Substitutions in a nanobody directed at an endonuclease

The target is an endonuclease, an enzyme that cuts within nucleic acid strands, or possibly one domain of it. The site is a largely helical surface bordered by loops, where nonpolar side chains lie among charged ones. The binder is a 124-residue nanobody, numbered sequentially rather than by an antibody scheme. All structures and outcomes here are computed predictions, and real binding may differ.

Target sequence: MMSDNPIGADNQQESLSPEWVVGFVDGEGCFFVGVNRQPTMKVGWQVLPEFRVVQHQRDVALLEQLREFFGCGQITVNHGDRKELRIRGLKELSERVVPFFKANPLRTVKRSSFDCFAEVIRIMQRGDHLTSEGLTRIRELAGRMNRGSQNPQRPYAGSPT

Starting binder: QVQLVESGGGSVQAGGSLRLSCAASGSLSSFNSLAWFRQAPGKGREGVAVIWRSPQYADAVKGRFTISQDNAKNTLYLQMNSLKPEDTAMYYCAAFLVPLTVSTLNKLLDYAYWGQGTQVTVSS

Structure prediction before any mutation:
Amino acid sequence: MMSDNPIGADNQQESLSPEWVVGFVDGEGCFFVGVNRQPTMKVGWQVLPEFRVVQHQRDVALLEQLREFFGCGQITVNHGDRKELRIRGLKELSERVVPFFKANPLRTVKRSSFDCFAEVIRIMQRGDHLTSEGLTRIRELAGRMNRGSQNPQRPYAGSPT
Amino acid sequence: QVQLVESGGGSVQAGGSLRLSCAASGSLSSFNSLAWFRQAPGKGREGVAVIWRSPQYADAVKGRFTISQDNAKNTLYLQMNSLKPEDTAMYYCAAFLVPLTVSTLNKLLDYAYWGQGTQVTVSS
């Protein structure tokens, strides 16, 4: 367990540093892009980008600290006795998650997955995911995220956390 | 949508002081980081001070500039003392939804909410 060093006048504050968050997400975080059938959309498919962290429920306090750090997200049951922090809104991902990891780069193969993820977010910010050409590009990026993990570091039900 | 408006710029002689203010239309406390940037003629925009949890400063202004926030007035300040001609620049208030330190401050210019700027001119 990482020991937080209180910062501020009251010395009771526990807070995650940017460097700790980067190292933790390198090991435990997941960038995901779903492309799901949605007949009500013009192109027939919905793009669902998501950032996730999965922990055993005994460590839910860490998920709360990560939610505070990013300023967004939901903590829900993942599977069994595990909980997850999910950040999946385009606004939150583009304003909070993507810029953080652009300023504080990941160090493992997860960096390349993040780069693909960030490009998907950029395409969606322009609205291009609502065109056939943009959707094709997004499928290519999502596929590279999976192929870049030919040796998945977290082979848990498709989540590397 | 947040609007940021700077004021307090002007002309001073070297060694003088100015205090810049940045008024916000929305709550400044909803942002993770608040900062002051400057841009000299012909140069890129560079960060000079940031608050995330505590103040941090670029080396060029450390000890001379003080960033502070008044939540009751919803205003960010930059107190500039011992001004030098090289401090001449357009000064901008910025707000970020991302934790920033002085070392990452210049990496995220595209992700800031910006004011329109206030000119500071320091004569020798």
């Amino acid at each position: 367990m990482m020991s937080d060093n209180p910062i501020g006048a009251d010395n009771q504050q526990e807070s995650l540093s940017p460097e700790w968050v980067v190292g933790f997400v390198d090991g435990e975080g997941c960038f995901f892009v779903g492309v799901n059938r949605q007949p009500t959309m013009k192109v027939g498919w919905q793009v669902l980008p998501e950032f996730r962290v999965v922990q055993h429920q005994r460590d839910v306090a860490l998920l709360e600290q990560l939610r505070e750090f990013f300023g967004c997200g939901q903590i829900t049951v993942n599977h069994g006795d595990r909980k997850e922090l999910r950040i999946r809104g385009l606004k939150e991902l583009s304003e909070r998650v993507v810029p953080f990891f652009k300023a504080n780069p990941l160090r493992t193969v997860k960096r390349s997955s993040f780069d693909c993820f960030a490009e998907v977010i950029r395409i969606m910010q322009r609205g291009d995911h609502l065109t056939s050409e943009g959707l094709t590009r997004i499928r290519e990026l999502a596929g590279r995220m999976n192929r870049g993990s030919q040796n998945p570091q977290r082979p848990y039900a498709g989540s590397p956390t | 949508q947040v609007q940021l408006v700077e004021s307090g710029g002007g002309s001073v002689q070297a060694g003088g002081s100015l205090r810049l203010s940045c008024a916000a239309s929305g709550s400044l406390s909803s942002f993770n980081s608040l900062a002051w940037f400057r841009q000299a003629p012909g140069k890129g925009r560079e960060g000079v001070a940031v608050i995330w949890r505590s103040p941090q400063y670029a080396d060029a202004v450390k000890g001379r500039f003080t960033i502070s926030q008044d939540n009751a007035k919803n205003t960010l300040y930059l107190q500039m003392n011992s001004l030098k001609p090289e401090d001449t620049a357009m000064y901008y208030c910025a707000a970020f939804l991302v934790p920033l330190t002085v070392s990452t401050l210049n990496k995220l210019l595209d992700y800031a909410y910006w004011g329109q700027g206030t000119q500071v001119t320091v004569s020798s």

At the outset, the binder's CDR3 lies against the target helix bearing Glu95, Arg96, Pro99, Phe100, Lys102 and Ala103. CDR2 meets the target's Ser15, Leu16, Pro18 and Phe69, and CDR1 reaches its Arg96. Each candidate is a single substitution in the current lead, the best design up to that point.

Compared with the starting design, the binder carrying Tyr113 to Arg in CDR3 shows a predicted gain in affinity. The tyrosine only grazes the target's Glu95, and the arginine makes no persistent contact. A positive charge near that glutamate could help at long range, but the contacts themselves do not explain the gain. This candidate becomes the current lead.

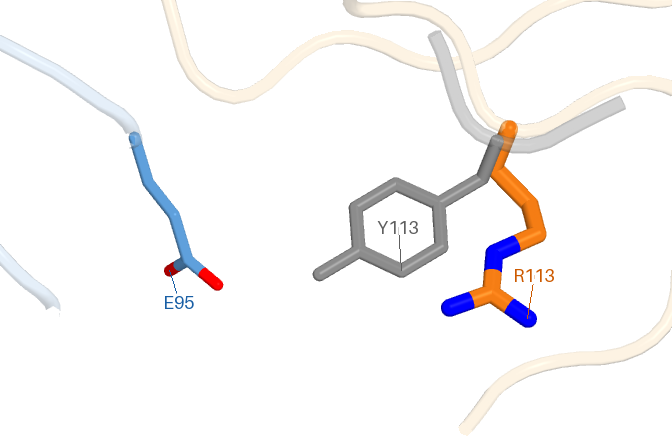
Tyr113 to Arg near the target's Glu95, with the old side chain in gray, the new one in orange and target residues in blue. In every panel, a dashed line is a polar contact in that particular model; the description keeps to bonds found in a majority of the models.

The Arg53 to Gly variant, altered in CDR2, has an estimated affinity far below the current lead's. The arginine rests on the target's Ser15 and hydrogen-bonds to it and to the Leu16 backbone. Glycine has no side chain to do this, and no reliable binding arrangement emerges. In this lead, the arginine seems to hold down that edge of the interface.

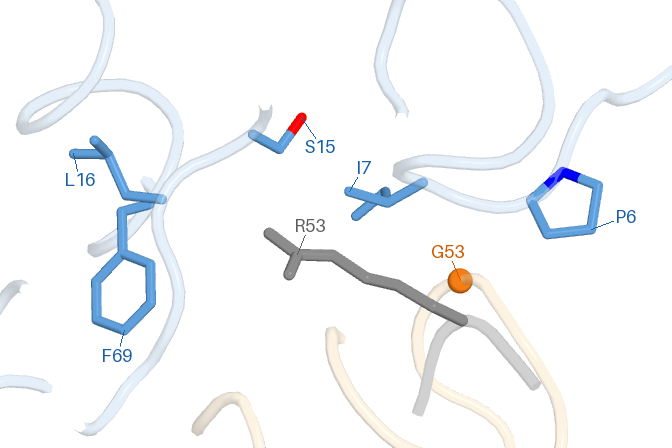
Arg53 to Gly, with the target's Ser15, Leu16 and Phe69.

Introduced into the current lead, Arg53 to His produces a predicted loss in binding. Histidine still lies against the target's Ser15 but makes neither hydrogen bond, perhaps for lack of reach. The binder's Leu97 gains a backbone hydrogen bond to the target's Arg96, while its Trp52, Thr104 and Tyr111 each give up some packing. Arginine stays for now.

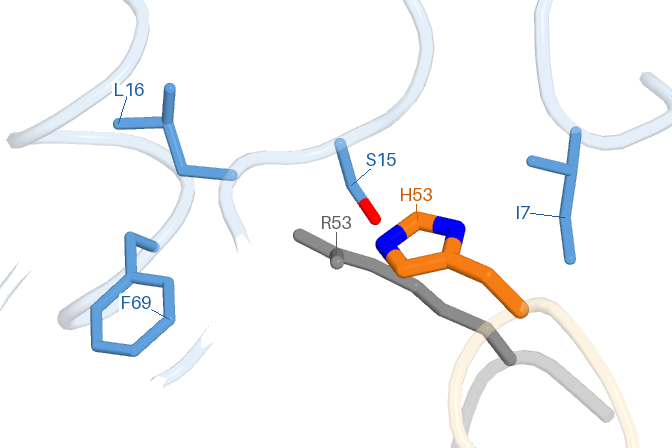
Arg53 to His, with the target's Ser15, Leu16 and Phe69.

As for Pro99 to Arg in the binder's CDR3, this candidate is expected to bind much more loosely. The proline sits against the target's Phe69, and with arginine the complex cannot be modelled with confidence. A long, charged side chain is probably a poor replacement for a compact ring that both covers an aromatic surface and restrains the loop.

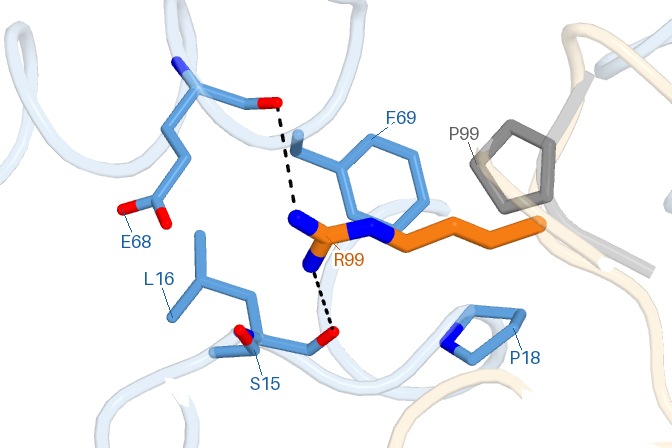
The binder's Pro99 to Arg, with the target's Pro18, Glu68 and Phe69.

For the Lys107 to Pro variant, also in CDR3, predicted binding deteriorates. The lysine lies across the target's Ala103 and hydrogen-bonds to its backbone, whereas proline, which cannot donate a hydrogen bond, holds no lasting contact. The binder shifts, its Leu108 leaving the target's Pro99 and Ala103 and its Arg53 releasing the Leu16 backbone. New contacts from binder residues 30, 97 and 109 apparently do not compensate.

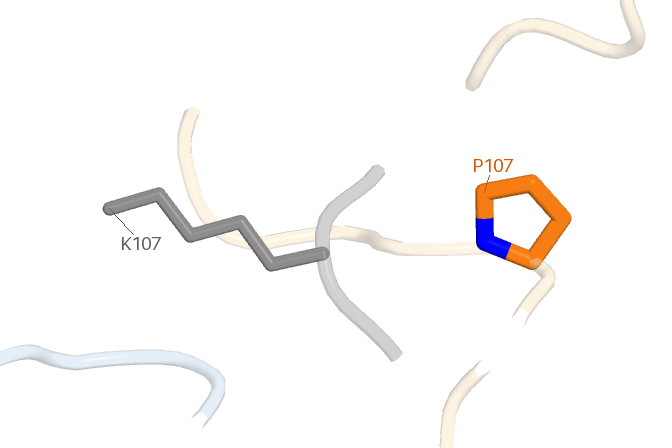
Lys107 to Pro, with the old binder laid onto the new pose and no target residue close enough to draw.

With Leu108 to Arg, the binder may well bind far less avidly. This CDR3 leucine covers the target's Pro99 and Ala103, a small nonpolar patch on the helix, and the arginine variant finds no convincing placement. The likely difficulty is fitting a longer, charged side chain onto a surface suited to leucine.

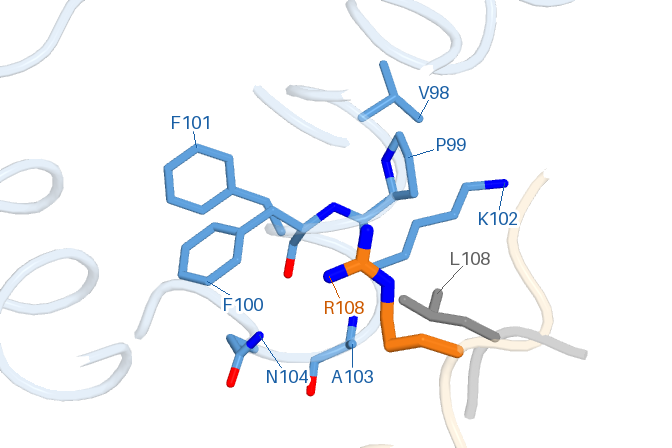
Leu108 to Arg, laid onto the earlier design's pose, with the target's Pro99, Phe100 and Ala103.

Against the current lead, the binder carrying Trp52 to Tyr in CDR2 shows essentially no change in predicted affinity. Tyrosine keeps the tryptophan's packing on the target's Pro18 and Phe69 and adds a hydrogen bond to the Leu16 backbone. The binder's Arg53 loses its own bond to that backbone, and its Asn32 lets go of the target's Arg96, among other exchanges. Either aromatic ring seems to serve, and tryptophan is retained.

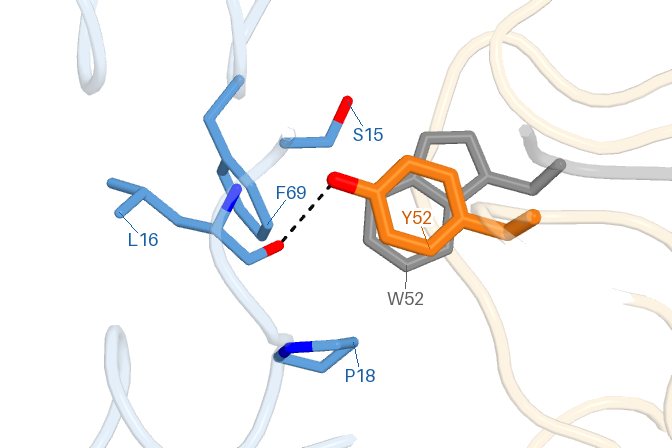
Trp52 to Tyr, with the target's Ser15, Leu16, Pro18 and Phe69.

The Leu108 to Ala variant's affinity is estimated to be much lower than the current lead's. Alanine no longer reaches the target's Pro99 and only brushes Ala103. The binder's Thr104 also loses its packing on Ala103, and Lys107 its hydrogen bond there. Being nonpolar is evidently not enough, and leucine's bulk may help seat the neighboring residues.

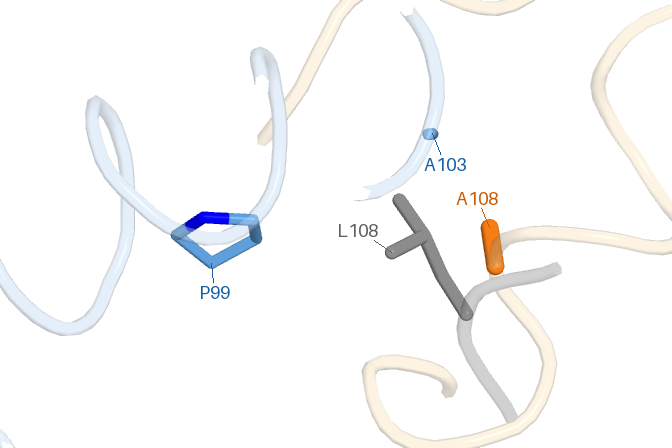
Leu108 to Ala, with the target's Pro99 and Ala103.

Placed in the current lead, the binder substitution Pro99 to Leu produces a large predicted loss in binding. Leucine might in principle take over the packing on the target's Phe69, yet no trustworthy complex results. Taken with the arginine candidate, this suggests that proline's shape or backbone constraint matters beyond its nonpolar character.

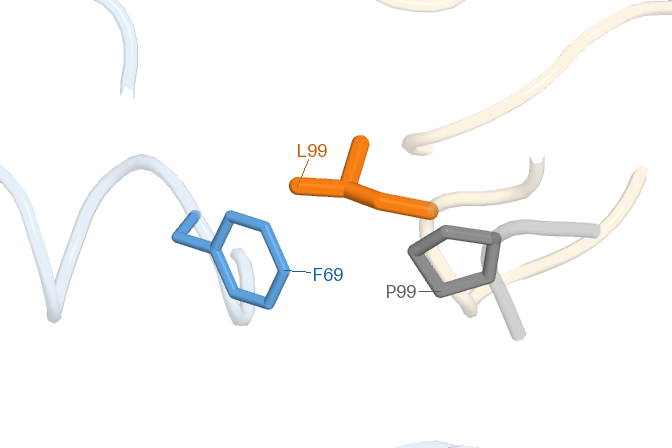
The binder's Pro99 to Leu, with the target's Phe69.

Turning to Thr104 to Asn in CDR3, the modelled binder holds the target much more loosely. Asparagine preserves the threonine's packing on the target's Ala103 and even adds a hydrogen bond to the target's Asn104, so the contacts do not account for the loss. The branched threonine may support the loop's conformation, though that is conjecture.

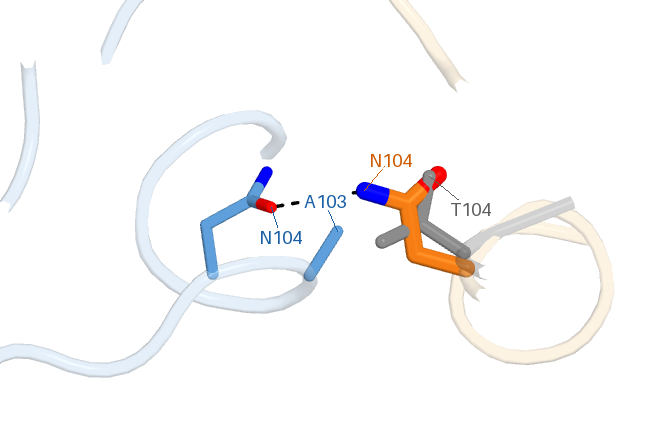
The binder's Thr104 to Asn, with the target's Ala103 and Asn104.

For the Asn32 to Glu variant in CDR1, binding probably deteriorates sharply, going by the prediction. Asparagine hydrogen-bonds to the target's Arg96, and although glutamate could form a salt bridge there, it settles on no partner. The binder's Thr104 also slips off the target's Ala103. The target's Glu68 may make this neighborhood less welcoming to an acid than Arg96 alone suggests.

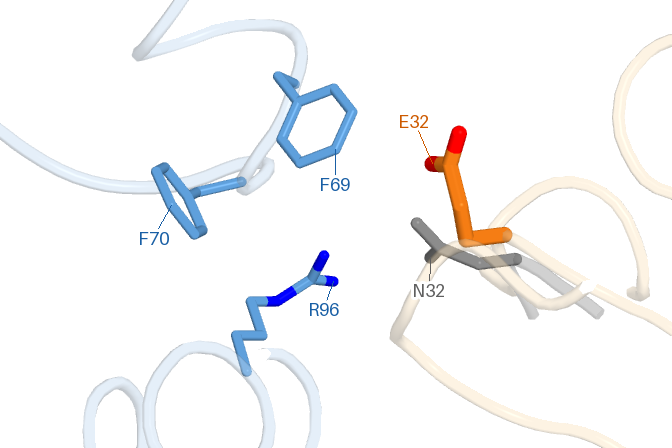
Asn32 to Glu, with the target's Phe69, Phe70 and Arg96.

With Leu97 to Ala in CDR3, the binder is predicted to bind far less avidly. The leucine packs against the target's Glu95 and Arg96, and trimming it leaves the binder without a dependable position. Charged residues have nonpolar stems, and a methyl group is presumably too small to cover them.

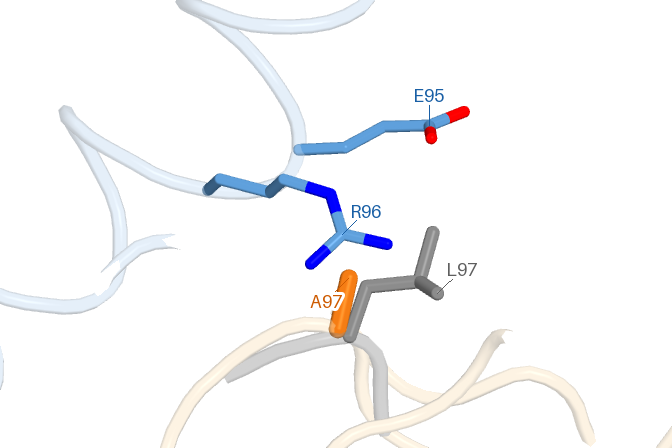
Leu97 to Ala, with the target's Glu95 and Arg96.

Relative to the current lead, the binder carrying Tyr111 to Leu shows a large loss of computed affinity. This CDR3 tyrosine lies on the target's Pro99 and Lys102 and hydrogen-bonds to the lysine. With leucine, how the binder would sit becomes uncertain. The flat ring and the hydroxyl disappear together, so their contributions cannot be separated.

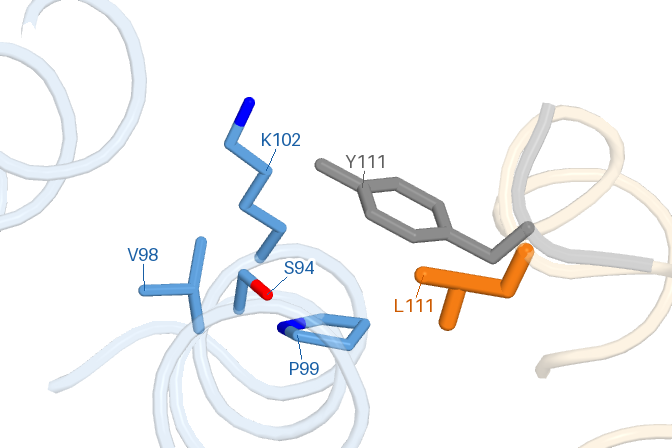
Tyr111 to Leu, laid onto the earlier design's pose, with the target's Pro99 and Lys102.

The Asn32 to Arg variant's affinity is estimated to be higher than the current lead's. In place of the hydrogen bond to the target's Arg96, arginine packs and forms a salt bridge with Glu68, and hydrogen-bonds to the backbones of Glu68 and Phe69. These gains seem to outweigh its proximity to the like-charged Arg96, and the charge preference fits the glutamate result.

The surroundings rearrange as well. The binder's Arg53 trades the target's Leu16 backbone for a salt bridge with Glu68, and its Trp52 leaves the target's Pro18 and Phe69. The backbones of binder Ser30 and Leu97 now hydrogen-bond to the target's Arg96. This candidate, with Arg32 and Arg113, becomes the current lead.

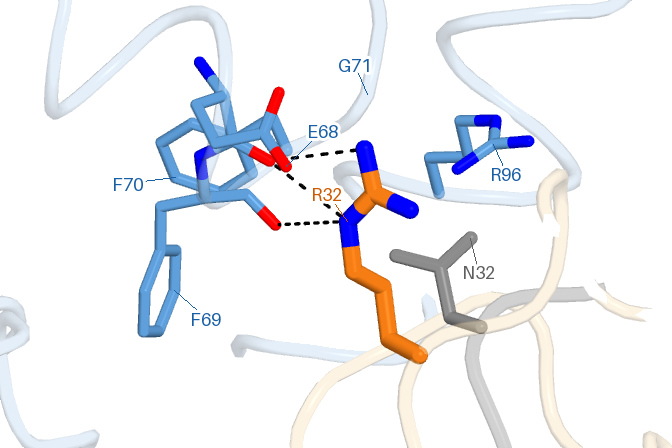
Asn32 to Arg, with the target's Glu68, Phe69 and Arg96.

Introduced into this lead, Leu100 to Trp in CDR3 produces a steep predicted loss in binding. The leucine makes only glancing contact with the target's Ala103 and Asn104, and the tryptophan variant yields no credible complex. A lightly engaged position need not have room to spare, and the indole may crowd the target or distort the loop.

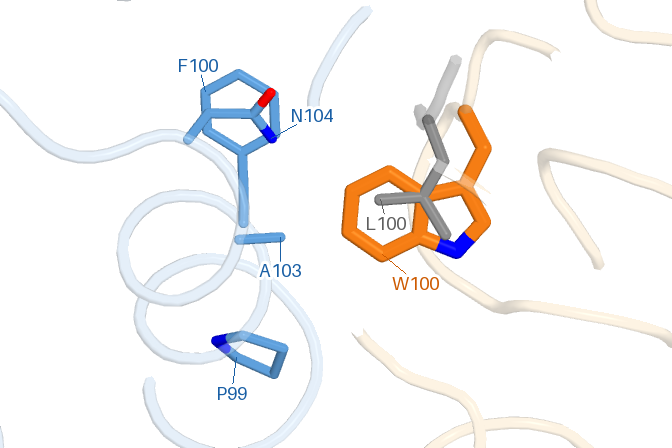
Leu100 to Trp, with the target's Phe100, Ala103 and Asn104.

As for Arg53 to Gly, now alongside Arg32, the candidate is expected to bind more tightly. Glycine gives up the salt bridge to the target's Glu68 and scarcely touches Ser15, and the binder's Arg32 loses its bond to the Phe69 backbone. The binder's Trp52, however, now packs on the target's Ser15 and Phe69 and hydrogen-bonds to the Leu16 backbone.

The same substitution was heavily penalized before Arg32 arrived. Plausibly, once Arg32 anchors this side, Arg53 becomes dispensable, and removing it lets the tryptophan settle in. Gly53 is carried forward in the current lead.

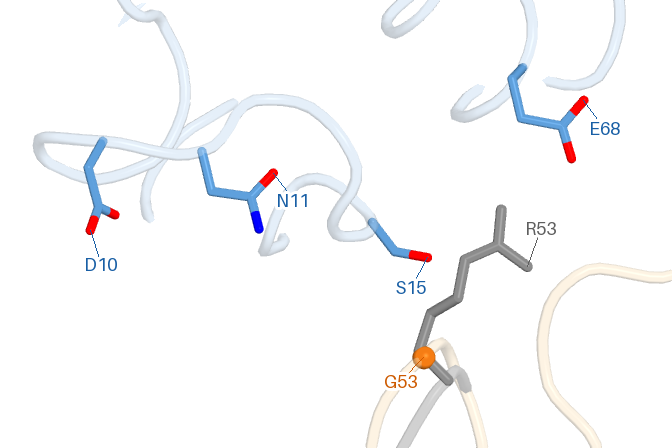
Arg53 to Gly, with the target's Ser15 and Glu68.

For the Leu108 to Phe variant, predicted binding deteriorates greatly. Phenylalanine still covers the target's Pro99 and Ala103, but the binder moves, and its Lys107 loses both its packing and its hydrogen bond at Ala103. With the arginine and alanine results, this points to a close fit for leucine's size and shape.

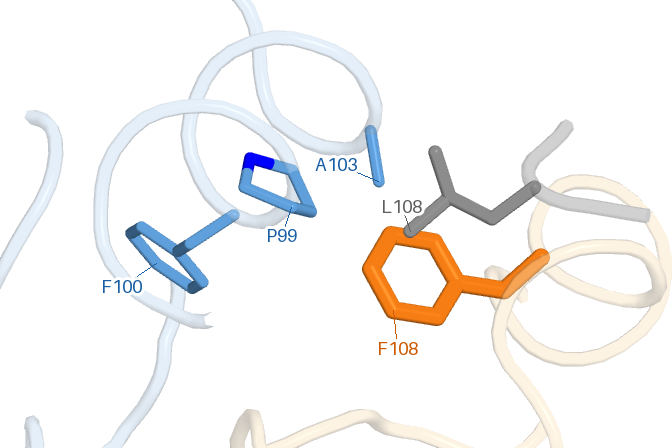
Leu108 to Phe, with the target's Pro99, Phe100 and Ala103.

The best design overall combines Tyr113 to Arg, Asn32 to Arg and Arg53 to Gly. It is predicted to bind far better than the starting nanobody, with a confidently modelled interface.

Final binder: QVQLVESGGGSVQAGGSLRLSCAASGSLSSFRSLAWFRQAPGKGREGVAVIWGSPQYADAVKGRFTISQDNAKNTLYLQMNSLKPEDTAMYYCAAFLVPLTVSTLNKLLDYARWGQGTQVTVSS

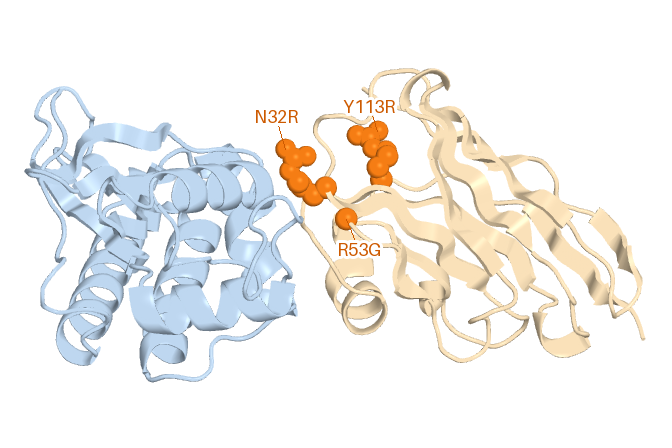
The whole final complex, with the target in pale blue, the binder in pale orange and side chains that differ from the start as orange spheres.

The predictions favor a closely fitted CDR3 along the target helix. The binder wants leucine at 97 against the target's Glu95 and Arg96, and at 108 over the target's Pro99 and Ala103. Its Pro99 belongs against the target's Phe69, its Lys107 at Ala103, and its Tyr111 on the target's Pro99. Binder Val98, never varied, covers the target's Arg96 and Phe100.

Beside this core, the predictions favor arginine at binder position 32, reaching the target's Glu68 backbone, and an aromatic residue at 52 against the target's Phe69. Position 53 depends on context, preferring arginine alongside Asn32 and glycine alongside Arg32. Arginine at 113 is favored without a clear contact to explain it.

They disfavor an acid at binder position 32, shrinking Leu97, resizing or charging Leu108, and replacing Pro99 or Tyr111. Tryptophan at 100, asparagine at 104 and proline at 107 are also best avoided. On this surface, an added hydrogen bond or a larger side chain does not by itself bring better predicted binding.